Fitting a nanobody to an acyl carrier protein

A serine at the start of a helix marks this site: in acyl carrier proteins, it is where the phosphopantetheine arm normally attaches. The target is such a protein from Pseudomonadota, and the binder is a nanobody.

Target sequence: MNITNDSVLNDIQGAILDVVGPEWADEMDITPDTNMTTGIELDSIEISKVIEAMFQRYPHVRFEEWFASMDIQRIMALTLGDIADFVVRESQGVSSA

Starting nanobody: QVKLEESGGGLVQAGGSLRLSCAASGSIRRFFYVGWFRQAPGKEREFVADILSILDLTYYADSVKGRFTIYRDNYKNTVYLQMNSLKPEDTAVYYCNAFDLKRREEYWGQGTQVTVSS

Numbering runs sequentially along each chain, with no antibody scheme. All structures and binding effects here are computed, not measured, and may be mistaken.

That serine is target Ser44, and the nanobody's CDR1 loop hydrogen-bonds to it. CDR2 lies against target helices around Phe67 and Ile72, while CDR3 reaches target Thr37, Asp43 and Met76. Each step makes replacements in the baseline, the best binder so far.

The first step puts serine in place of Phe99 and asparagine in place of Leu101, and the binder is predicted to bind worse. These CDR3 residues originally rest on target Met76 and Thr37, respectively. The variant has no reliable pose, so lost hydrophobic cover is only a plausible explanation.

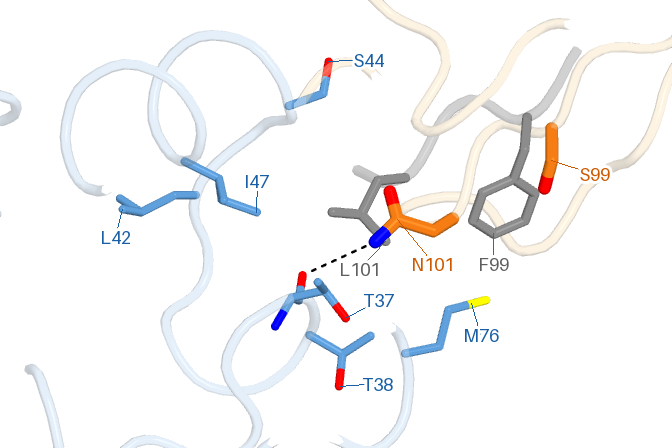
Ser99 and Asn101 near target Met76 and Thr37, with old side chains gray, new ones orange and target residues blue. Here and below, any dashes link polar atoms that lie close in one sampled model; some don't hold up in repeat predictions, and the text doesn't count them.

After histidine goes in place of Phe32, the binder is expected to bind far more loosely. In CDR1, the phenylalanine packs against target Thr37 and Met76, and its backbone bonds to Ser44. No dependable pose emerges with histidine, whose smaller, polar ring probably suits this greasy contact poorly.

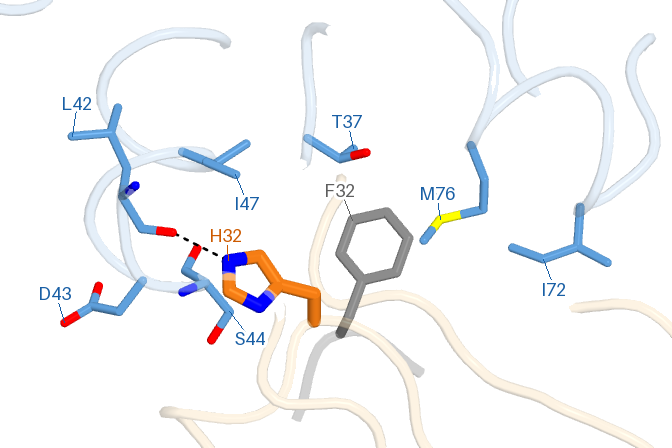
Histidine in place of Phe32, with target Thr37, Ser44 and Met76.

With lysine in place of Arg30 and glutamine in place of Leu101, the binder ranks above the baseline in predicted binding. Lys30 keeps the backbone bond to target Ser44. Gln101 still touches target Thr37, adds Ile47, which binder Ile54 releases, and hydrogen-bonds to the backbone of target Leu42, something leucine's side chain cannot do. That bond may help, though neither replacement is tested alone. Both carry forward.

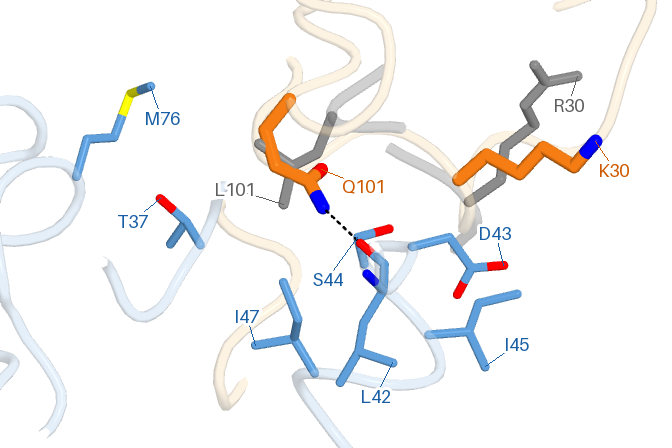
Lys30 and Gln101 beside target Thr37, Leu42, Ser44 and Ile47.

For serine in place of Lys30 and leucine in place of Gln101, the predicted change in binding is a large decrease. The baseline's bonds to target Ser44 and Leu42 cannot be followed, because the variant's placement is uncertain. Leu101 is tolerated in the starting design, so suspicion leans toward the short, uncharged Ser30.

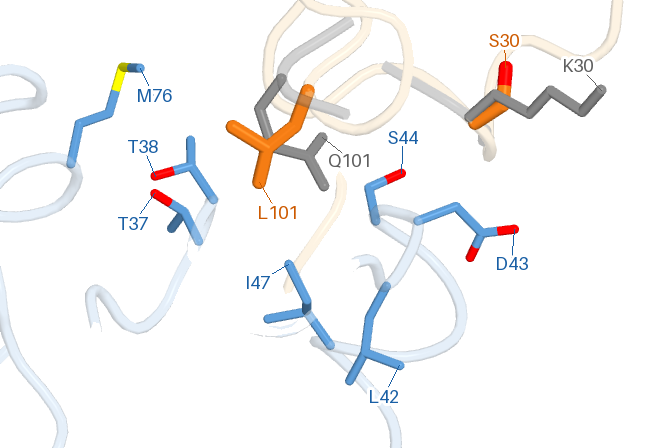
Ser30 and Leu101 laid onto the earlier design's pose, near target Leu42, Asp43 and Ser44.

If tyrosine goes in place of both Phe31 and Gln101, the target is expected to find the binder a much looser partner. Phe31 only grazes target Ser44, whereas Gln101 fits against Thr37, Leu42 and Ile47. A bulky ring could crowd that spot, but without a trustworthy pose either replacement could be responsible.

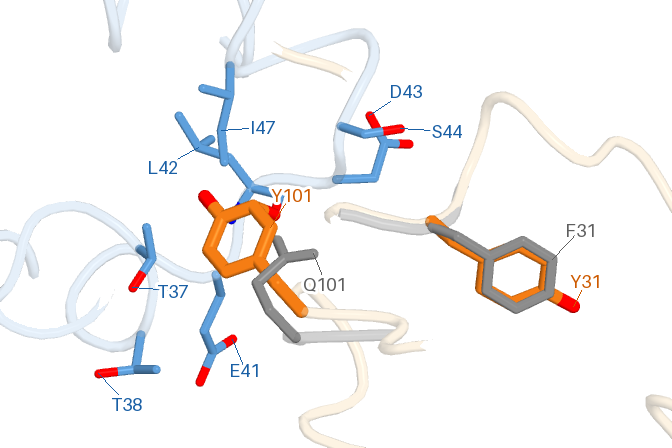
Tyr31 and Tyr101 with target Thr37, Leu42, Ser44 and Ile47.

The next step tries isoleucine in place of Phe32 and tyrosine in place of Lys102. The predicted verdict is a loss. Ile32 keeps target Thr37 and Met76 but trades Ile75 for Ser44, while binder Leu52 picks up Ile75. Tyr102 leaves target Asp43 for Glu41 and Leu42. Losing the aromatic ring at 32, or a positive charge beside those acids, could explain it.

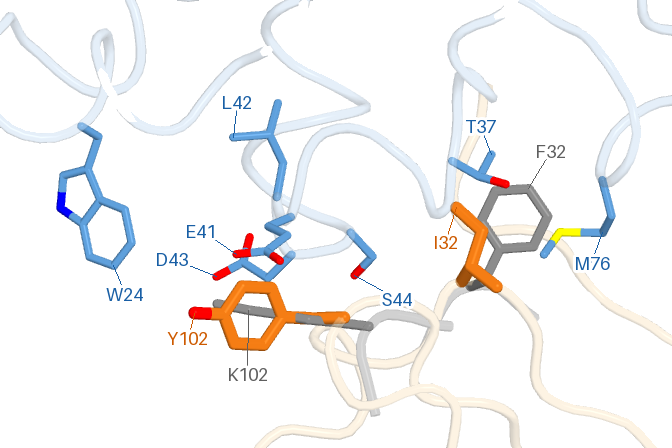
Ile32 and Tyr102 with target Thr37, Glu41, Leu42, Asp43 and Met76.

With isoleucine in place of Leu57 and glutamine in place of Arg104, the binder is predicted to bind better. In CDR2, Ile57 keeps target Phe67 and adds Ala68, and neighboring Leu55 gains target Ile51, Phe63 and Phe67. Gln104, like the arginine, only brushes target Thr38, and now Met76 too. Fuller hydrophobic packing seems the likelier cause, but the pair enters the baseline together.

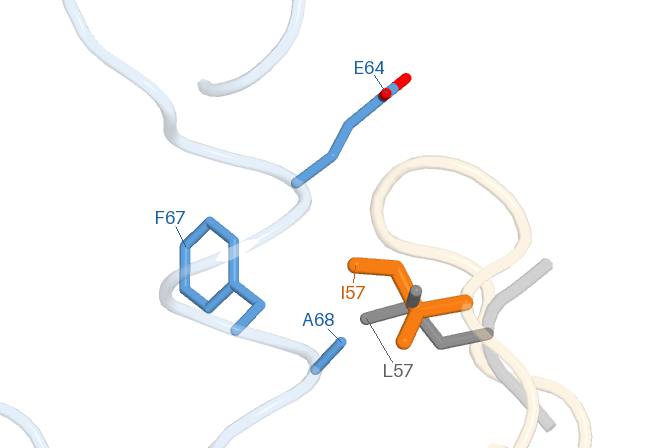
Isoleucine in place of Leu57, beside target Glu64, Phe67 and Ala68.

After phenylalanine goes in place of Tyr33 and glycine in place of Arg103, predicted binding is far looser. Tyr33 leans on target Ile72, while Phe33 holds no lasting contact, and position 103 has none before or after. Binder Ser53 also loses its bond to target Ser48, and Leu55 slips off target Ile51. The missing hydroxyl or a floppier CDR3 might shift the fit.

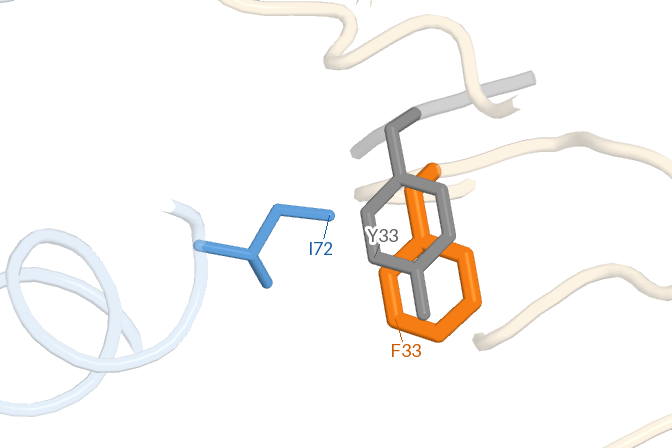
Phenylalanine in place of Tyr33, with target Ile72.

With lysine in place of Tyr59, the binder ranks alongside the baseline in predicted binding. Lysine preserves the tyrosine's hydrogen bonds to the backbone of target Phe67 and Met70, and adds bonding and packing at Ala68. However, both it and binder Asp50 lose target Ile72. The exchange apparently evens out, and Tyr59 stays.

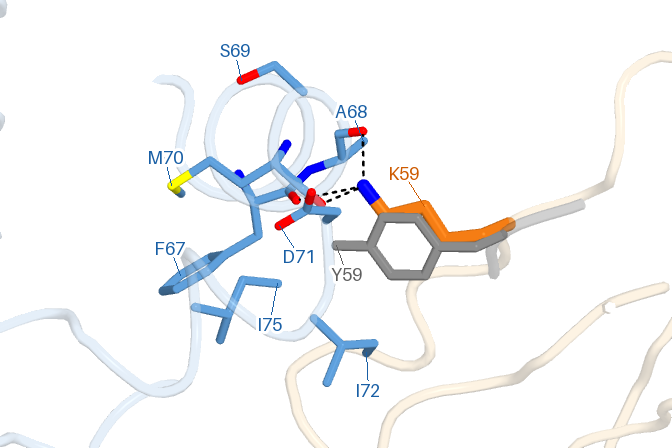
Lysine in place of Tyr59, among target Phe67, Ala68, Met70 and Ile72.

For serine in place of Lys30 and tyrosine in place of Phe32, the computed change in binding is a steep decrease. In this baseline, Lys30 forms a salt bridge with target Asp43 and lies along Ile45, while Phe32 covers target Thr37, Ile75 and Met76. The variant's pose is unresolved. Serine cannot make that bridge, and tyrosine would bring a hydroxyl into largely nonpolar surroundings.

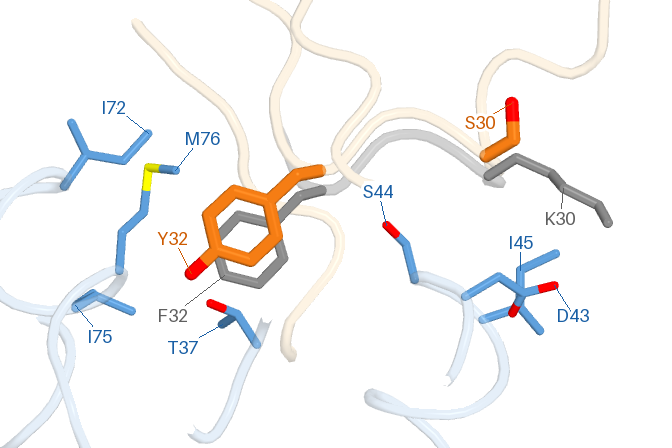
Ser30 and Tyr32 with target Thr37, Asp43, Ile45, Ile75 and Met76.

If lysine goes in place of Leu52, the target is expected to find the binder a looser partner. Lysine keeps target Ile72 and adds Ile75, but brings a charge to hydrocarbon, which is probably costly. Nearby, binder Asp50 loses target Ile72, and binder Leu55 and Tyr59 both lose target Phe67.

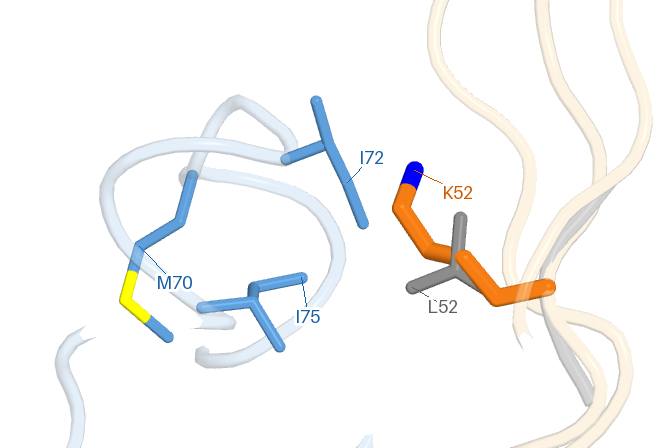
Lysine in place of Leu52, near target Met70, Ile72 and Ile75.

Next come serine in place of Arg29 and arginine in place of Lys102. The modelled verdict is a loss. Ser29 retains target Ile45 and gains a backbone bond to Ser44, while Arg102 stays against target Asp43. These contacts do not explain the result.

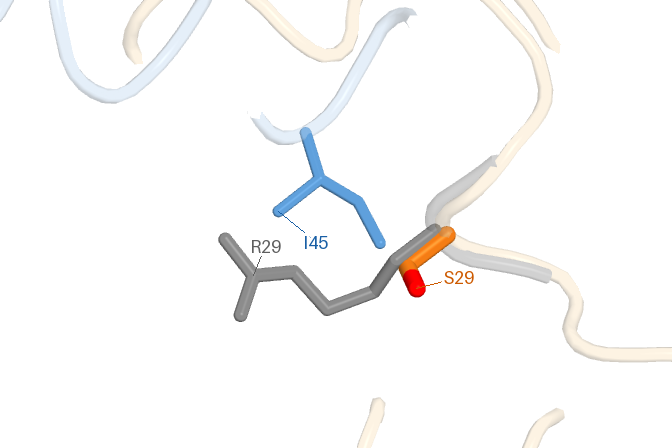
Serine in place of Arg29, beside target Ile45.

With leucine in place of Phe31 and histidine in place of Phe32, the binder is predicted to bind far worse. No credible pose remains to compare with Phe31's light touch on target Ser44 or Phe32's hydrophobic packing. Histidine alone does similar damage earlier, so this says little about leucine.

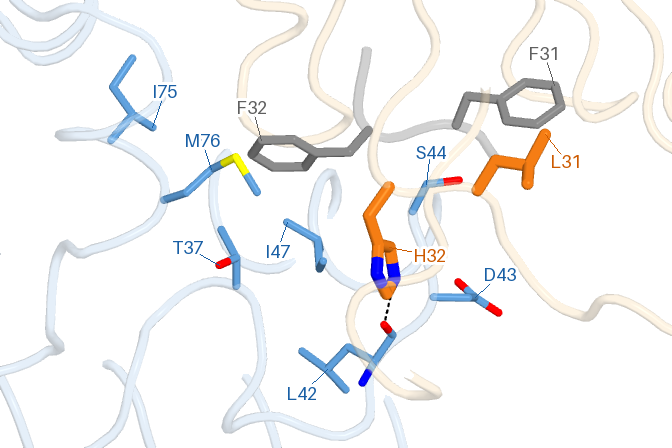
Leu31 and His32 with target Thr37, Ser44, Ile75 and Met76.

After tryptophan goes in place of Asp50 and tyrosine in place of Ile57, the binder is expected to bind more loosely. Trp50 keeps target Ile72. Tyr57 keeps target Phe67 and bonds to the backbone of Glu64, but gives up Ala68. Binder Ile54 and Leu55 lose target Phe67 and Ile51, respectively, suggesting that the added bulk unseats CDR2.

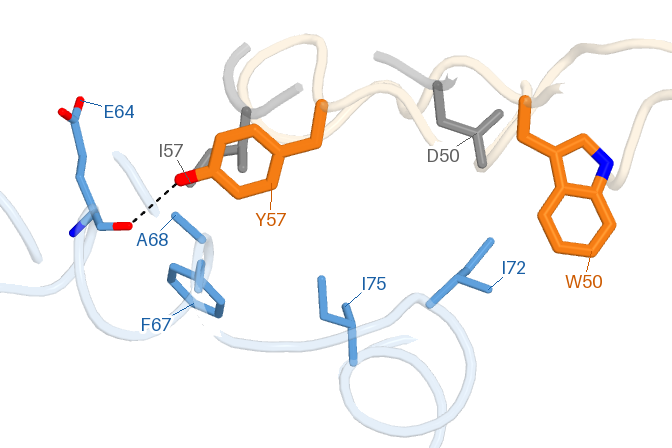
Trp50 and Tyr57 with target Glu64, Phe67, Ala68 and Ile72.

With histidine in place of Phe31, the binder ranks far below the baseline in predicted binding, and its pose is uncertain. Phe31's faint contact with target Ser44 cannot account for this. Every variant that alters it fares badly, so it may support the shape of CDR1.

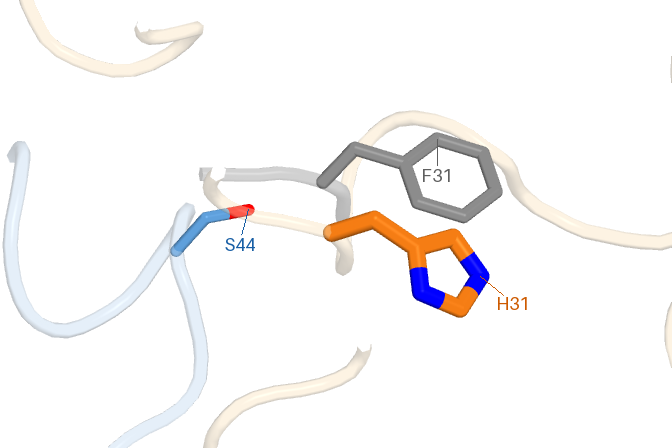
Histidine in place of Phe31, near target Ser44.

For tyrosine in place of Leu55, the predicted change in binding is an increase. Tyrosine meets the same target residues, Ile51, Phe63, Glu64 and Phe67, and its broader ring probably fills this partly aromatic patch better. The gain comes even though binder Ser53 and Tyr59 lose hydrogen bonds to target Ser48 and Phe67, respectively. Tyr55 is kept.

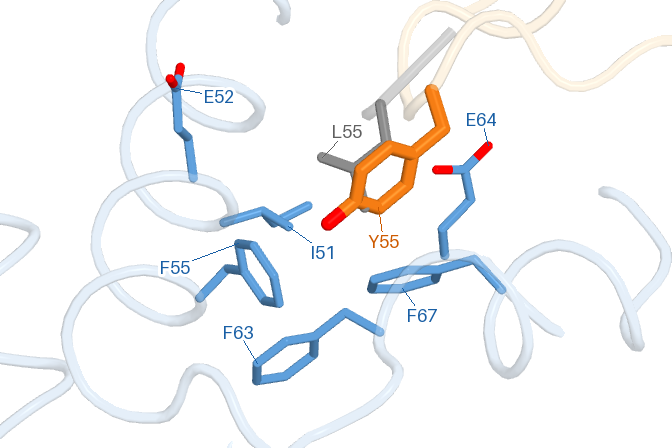
Tyrosine in place of Leu55, among target Ile51, Phe63, Glu64 and Phe67.

This design is the best overall, carrying Lys30, Tyr55, Ile57, Gln101 and Gln104. Its modelled interface is confident, and its predicted binding is far better than at the start.

Final nanobody: QVKLEESGGGLVQAGGSLRLSCAASGSIRKFFYVGWFRQAPGKEREFVADILSIYDITYYADSVKGRFTIYRDNYKNTVYLQMNSLKPEDTAVYYCNAFDQKRQEEYWGQGTQVTVSS

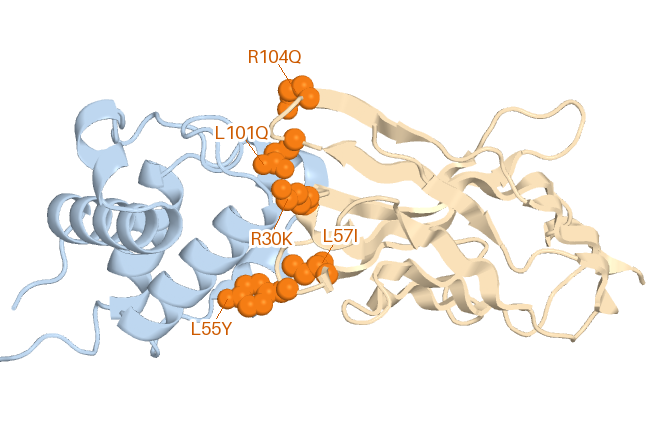
The whole final complex, target pale blue and binder pale orange, with side chains that differ from the start as orange spheres.

Around target Asp43 and Ser44, the predictions favor a long, positive side chain at binder position 30, glutamine at 101 to reach the target backbone, and Lys102 beside the acids, though this evidence comes from paired replacements. They favor phenylalanine at 32, against target Thr37 and Met76, and at 31, despite its scant contact.

Across the hydrophobic surface, the predictions favor Tyr55 on target Ile51, Phe63 and Phe67, a compact Ile57 on Phe67 and Ala68, and retaining Tyr33 and Leu52 by target Ile72 and Phe99 by Met76. Binder position 59 accepts tyrosine or lysine, both hydrogen-bond donors to the target backbone. The predictions argue against histidine at 31 or 32, lysine at 52 and, less directly, serine at 30 or large rings at 50 and 57 together.